Engineer: Which surface does this 66-residue minibinder cover? Its target is a glycoside hydrolase family 3 N-terminal domain-containing protein from Chloroflexota.

Target: MPARLAVEWQGVWHPQTFPRPGRCCYRPSYIDWAPYRTLIQQGNVHAVMVTHDILHAVDGSTPSSLSYKVVTGILRNQLGFQGVILTDSLTMEGITAFYSESQAAALAVEAGCDLLMGASTPRDVASMIEGIKLAMNSGAISTQRIDDSVRRILMMKYELGLLTIPTN

Starting binder: PSREFEIDDDGTVTVTLDDVDIPLVPQPITIGGQPFVWIDAIFKDDDGNVFLLAFLTPLEDFDPDN

Co-folded model of the target and the binder:
């Protein structure tokens, strides 16, 4: 079965589709969410990338990709998105200036992101996993939260043709 | 758990979840016309439960030897 992932508009790596710096968090972001709500309701979005924009009116100085209020509160719960949520690259200066690689990975998963961008090496992956395991041990990330991501990840892999159908 | 692990001679790990084989080698994909590499990672908690997390990186940034 061929699977093709249609990664929609704001869920794809395109710099020109990100909010501009001058459209920051001091404005209510309802207007910025309306295109997402429409696309989600039409069923045209399988994955969404959350930028590192800071929405001060929503969650202080926390980047959106690391914000539970933005990722889970708004995108998942308020807008009803049920597909894969991925971060923008966690190696961007807006993240690395304030968070270690392991901290950013843990916070992104805790916020509700499923797929992490920016792990360029096996060492990066190991560091990110270490942060996530520490957050699981502390109770900040539940096993159910990880299981929810596993299900979404497997569905996306299937749609992308990255899964092998089992045989004998 | 319903998860099983196999390690190949080259160190590649395969996870079988509910009769689905999941290759853990980095896999190139294209999203929105841009090339990426999909990377899977497997880990266990203290109770022996197996978890899968996935990572994505632009192909030009991928360095598998580090």

Analyst: It covers a largely hydrophobic surface formed by the target's strand around L116 and helices bearing V125, I129, I132 and L154. Binder A54 and L56 hydrogen-bond to that strand's backbone, while binder R3 and D40 form salt bridges with target D147 and K157. All structures and binding effects here are computed, not measured.

Engineer: Call the best design so far the parent. What does L53→H + F62→Q do?

Analyst: It is predicted to diminish binding greatly. Binder L53 rests against target I129 and I132, whereas binder F62 only grazes target S120. The mutant cannot be placed reliably, so its contacts are unknown. Burying a polar histidine is a plausible cause, though neither swap is isolated.

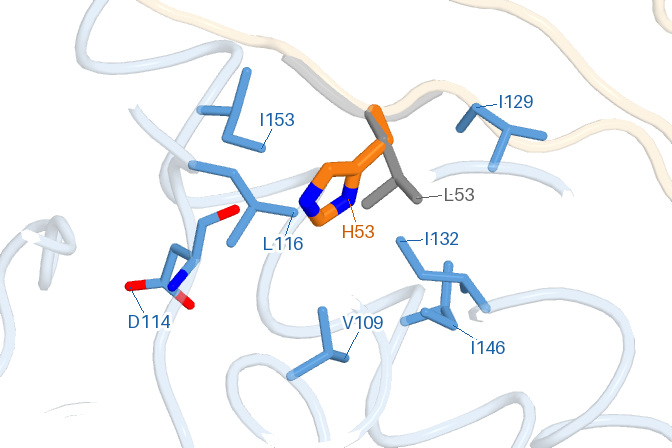
L53→H near target I129 and I132, with the old side chain gray, the new one orange and target residues blue. Here and below, any dashes link polar atoms that lie close in one sampled model; the text follows the consensus of the predictions, so the two can differ.

Engineer: And V20→N + F55→Y?

Analyst: Predicted binding is far weaker. Binder position 20 has no lasting contact either way, but F55 nestles among target L116, A119, V125, M128 and I129. The binder shifts, and both its Y55 and L53 lose target I129. The added hydroxyl probably suits this oily pocket poorly.

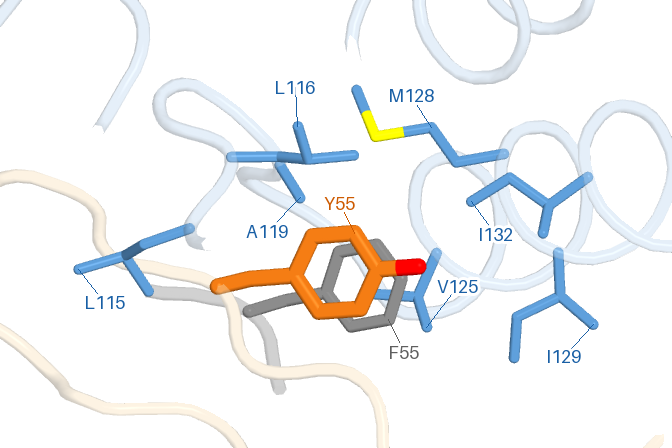
F55→Y among target L116, V125, M128 and I129.

Engineer: What about A54→Y + F55→K?

Analyst: The modelled interface deteriorates severely, with no trustworthy pose. Binder A54 pairs with the backbone of target L116 and touches I153. Tyrosine may crowd that spot, while lysine would bring a charge into the neighboring hydrophobic pocket.

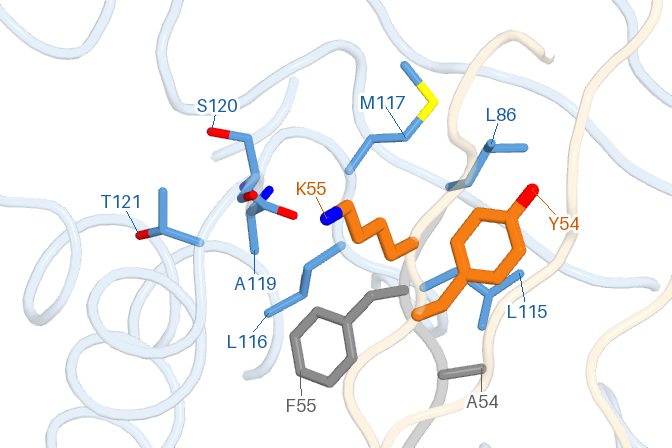
A54→Y + F55→K beside target L115, L116 and M117.

Engineer: How does F5→Y + G11→I fare?

Analyst: It is predicted to boost binding, and becomes the parent. Neither old residue holds a steady contact. Binder Y5 hydrogen-bonds to target D147 and lies against V150, R151 and L154, while binder I11 reaches target Y158 and I165. Binder V13 gains target L163, though binder L52 loses target L154. Both swaps cover more surface, so either may contribute.

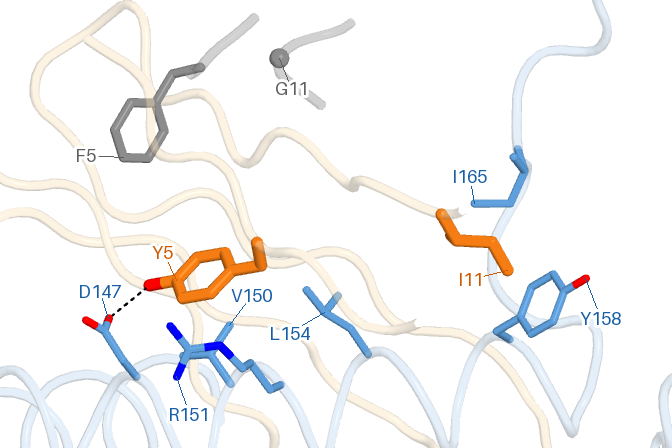
F5→Y + G11→I near target D147, L154 and Y158, with the old binder laid onto the new pose.

Engineer: What comes of I7→L + P64→F?

Analyst: The pair is predicted to be tolerated, without advantage, so the parent stays. In the binder's first strand, leucine keeps target L154 and M155 and adds R151. Binder loop position 64 merely brushes target P122 with either side chain. Gains and losses elsewhere appear to balance.

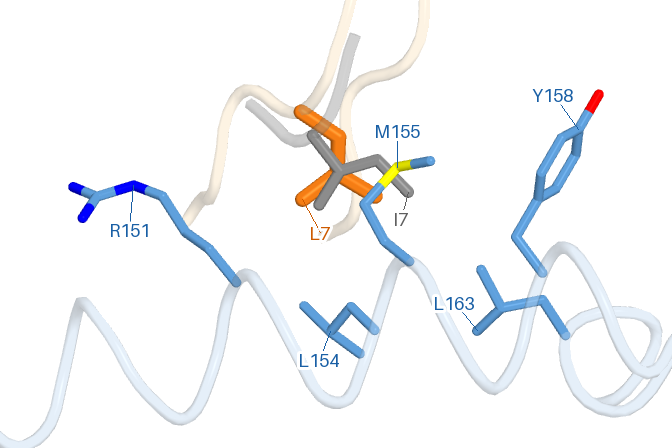
I7→L beside target R151, L154 and M155.

Engineer: And V20→E + F36→W?

Analyst: The modelled interface improves, and both swaps carry forward. In the binder's fourth strand, F36 hardly reaches target M117, but the larger tryptophan settles against it. Binder I29 gains target L160, while binder F55 and D61 lose contacts with target A119 and S120. Binder position 20 still has no stable partner, making tryptophan the likelier contributor, though that is unproven.

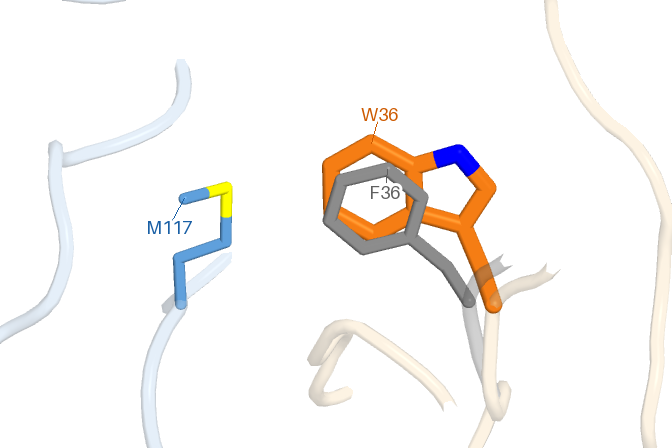
F36→W next to target M117.

Engineer: What happens with I29→S + F55→W?

Analyst: This mutant is predicted to impair binding. The small serine, in the binder's third strand, keeps target L162 but loses L160. Tryptophan retains the pocket contacts and adds target A119, yet binder L53 loses target I129, and binder L56 loses its backbone hydrogen bond to target G118. The bulkier ring may displace its neighbors, but the serine could matter too.

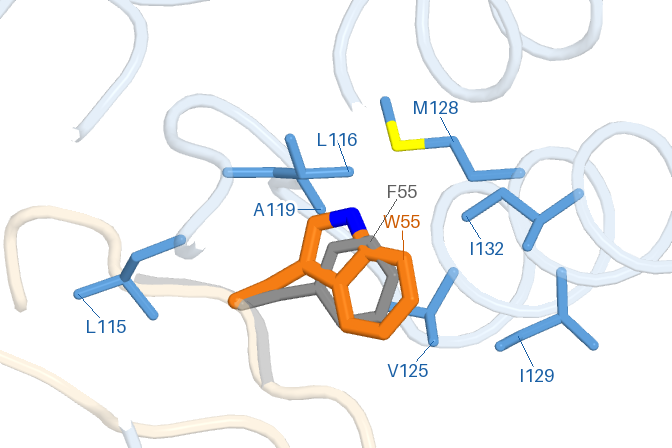
F55→W among target L116, A119, V125 and I129.

Engineer: How about E6→V + F62→Y?

Analyst: Predicted binding is about the same, and neither swap is kept. Binder position 6 only skims target R151 before and after. At binder loop position 62, either ring lies along target S120, T121 and P122, suggesting room for a hydroxyl there.

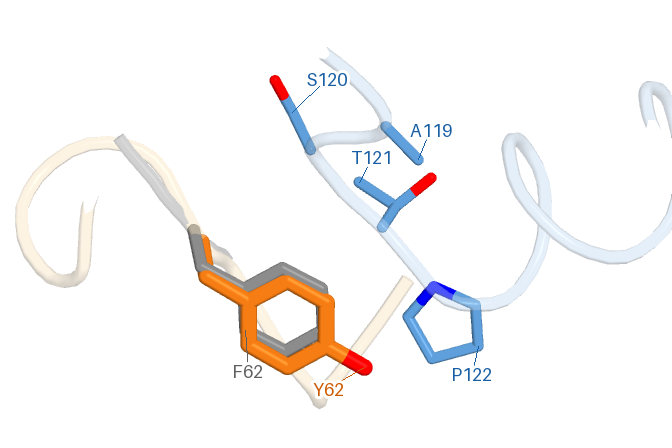
F62→Y along target S120, T121 and P122.

Engineer: And R3→K + D46→S?

Analyst: The modelled interface is comparable, leaving the parent in place. Lysine preserves the positive charge and the salt bridge to target D147. Serine gives up a binder loop's hydrogen bond to target N137, apparently at little cost.

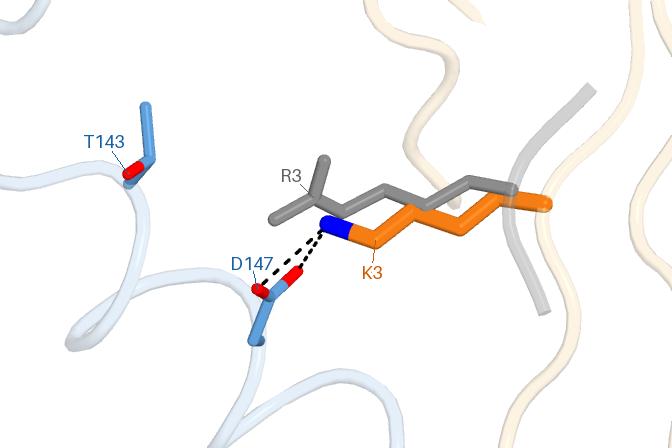
R3→K near target T143 and D147.

Engineer: What does I7→L do alone?

Analyst: It is predicted to be neutral, and is not adopted. Both isomers touch target R151, L154 and M155, so this site seems indifferent to where the hydrophobic side chain branches.

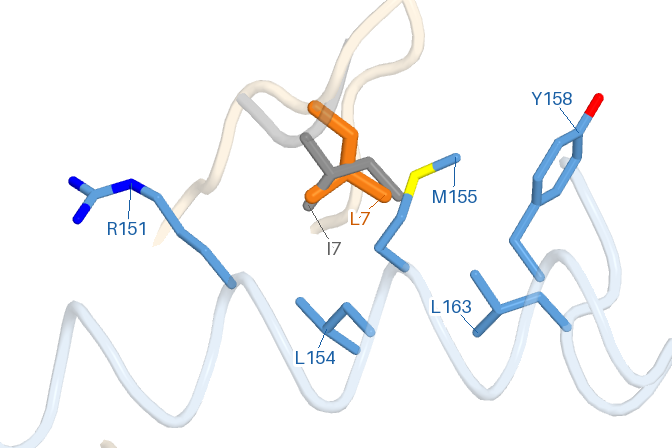
I7→L against target R151, L154 and M155.

Engineer: What about K44→E?

Analyst: Predicted binding hardly changes, so the parent stands. Either side chain, on the binder's fourth strand, has only glancing contact with target K133. Reversing the charge might look attractive near a lysine, but no salt bridge appears.

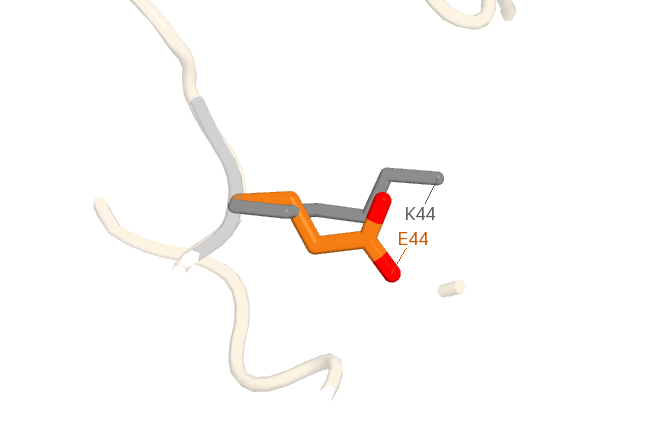
K44→E, with no target residue close enough to be drawn.

Engineer: How does Y5→V + I11→M turn out?

Analyst: It is predicted to be damaging. Valine keeps target V150 and L154 but loses R151 and the hydrogen bond to D147. Methionine holds target Y158 but not I165, and binder D46 loses its bond to target N137. Tyrosine's reach and hydroxyl probably matter, although the two positions again change together.

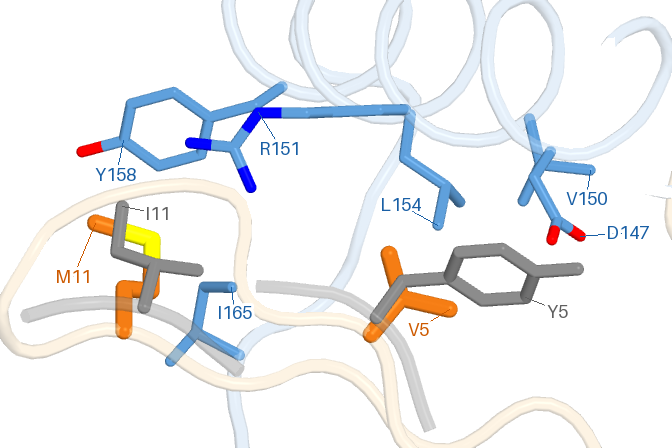
Y5→V + I11→M near target D147, V150, Y158 and I165.

Engineer: And W38→L + P64→F?

Analyst: These swaps are predicted to be tolerated, with no gain to carry forward. Binder W38 spans target L115, M156, K157, L160 and L162, whereas leucine retains only M156 and K157. Binder position 64 remains marginal. New packing by binder L56 on target M117, and by binder F62 on target A119 and V125, may compensate, but the contacts do not clearly explain the tie.

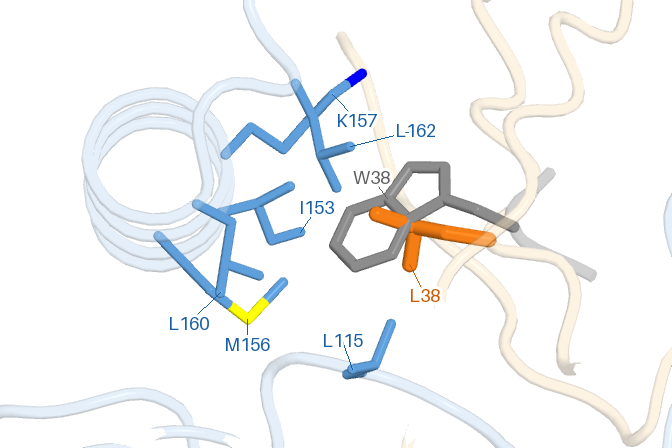
W38→L beside target L115, M156, K157 and L162.

Engineer: What is the effect of I22→L?

Analyst: Predicted binding is stronger, making this mutant the parent. Isoleucine in this binder loop has no persistent contact in the previous parent, whereas leucine meets target A126 and I129. Binder D40 also packs against target K157. Branching farther from the backbone presumably lets leucine fit against this hydrophobic helix face.

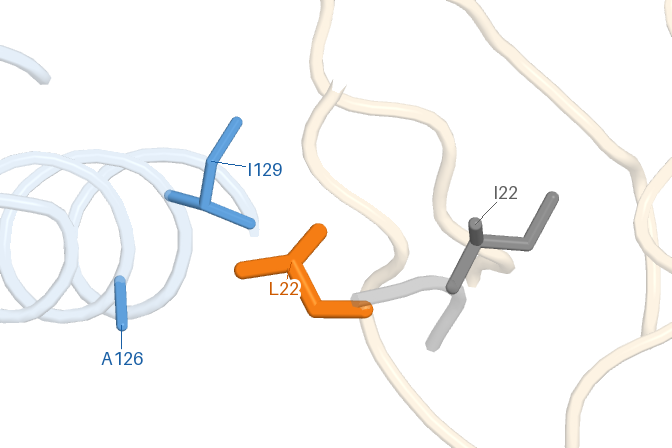
I22→L next to target A126 and I129.

Engineer: What about I11→L + F55→I?

Analyst: The modelled interface deteriorates. Leucine in the binder's second strand still touches target Y158. Isoleucine contacts target L116, A119 and V125 but misses M128 and I129, which phenylalanine reaches. Being hydrophobic seems insufficient if the side chain underfills the pocket.

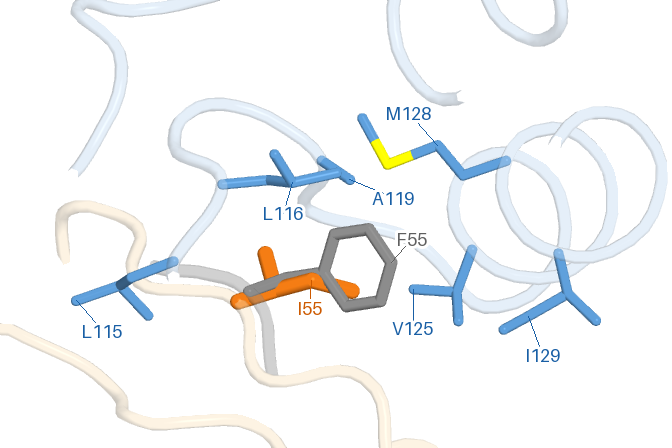
F55→I among target L116, V125, M128 and I129.

Engineer: And Q27→E + F62→M?

Analyst: The pair is predicted to diminish binding. Glutamate in the binder's third strand leans on target L162, but methionine keeps only target S120, losing T121 and P122. Binder L22 also comes off target A126 and I129, and binder L56 loses its backbone bond to target G118. A flat ring may support this region better, though the glutamate's role cannot be separated.

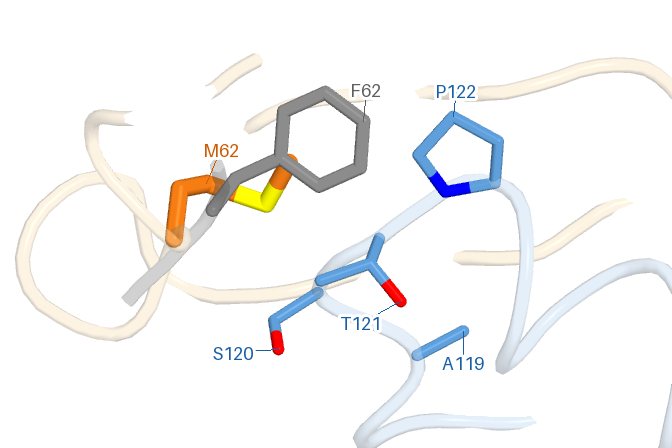
F62→M along target S120, T121 and P122.

Engineer: What does I7→K do?

Analyst: It is predicted to impair binding. Lysine keeps target M155 and reaches Y158, but leaves R151 and L154, while binder I11 loses target Y158. Since leucine is tolerated here, the likely problems are lost hydrophobic packing and a positive charge near target R151.

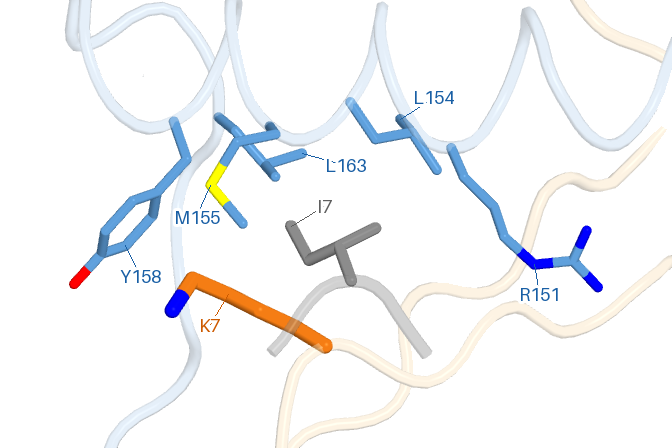
I7→K near target R151, L154, M155 and Y158.

Engineer: Which design is best overall?

Analyst: The one carrying F5→Y + G11→I + V20→E + I22→L + F36→W. Its predicted binding is far stronger than the starting binder's, and its interface is modelled with confidence.

Final binder: PSREYEIDDDITVTVTLDDEDLPLVPQPITIGGQPWVWIDAIFKDDDGNVFLLAFLTPLEDFDPDN

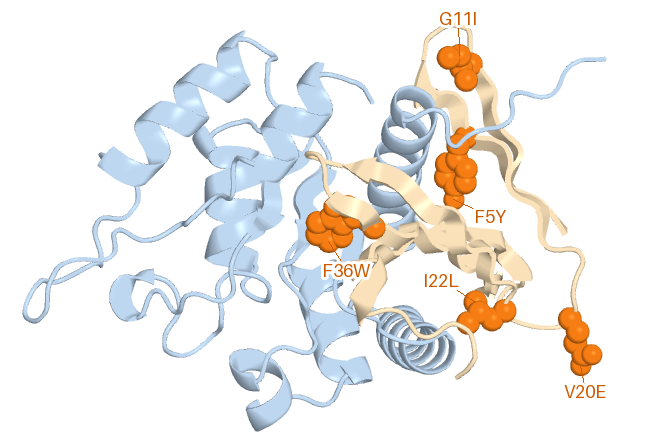
The final complex, with the target pale blue, the binder pale orange and side chains that differ from the start as orange spheres.

Engineer: So what does this target want from a binder?

Analyst: The predictions favor a binder strand that pairs through A54 and L56 with the backbone of target L116 and G118, with hydrophobic L53 and F55 facing the helix around target I129. Phenylalanine appears best at binder position 55, although every alternative comes with a second swap.

Around that core, they favor a binder with tyrosine at 5 to reach target D147, isoleucine or leucine at 7, a hydrophobic side chain at 11 and leucine at 22. Tryptophan at 36, isoleucine at 29 and an aromatic ring at 62 also look useful, on the evidence of paired swaps. Binder position 3 makes its salt bridge with arginine or lysine, and positions 6, 38, 44, 46 and 64 tolerate the replacements tried.

They argue against polar or charged groups in the binder's hydrophobic core, a larger or smaller residue at 55, and lysine at 7.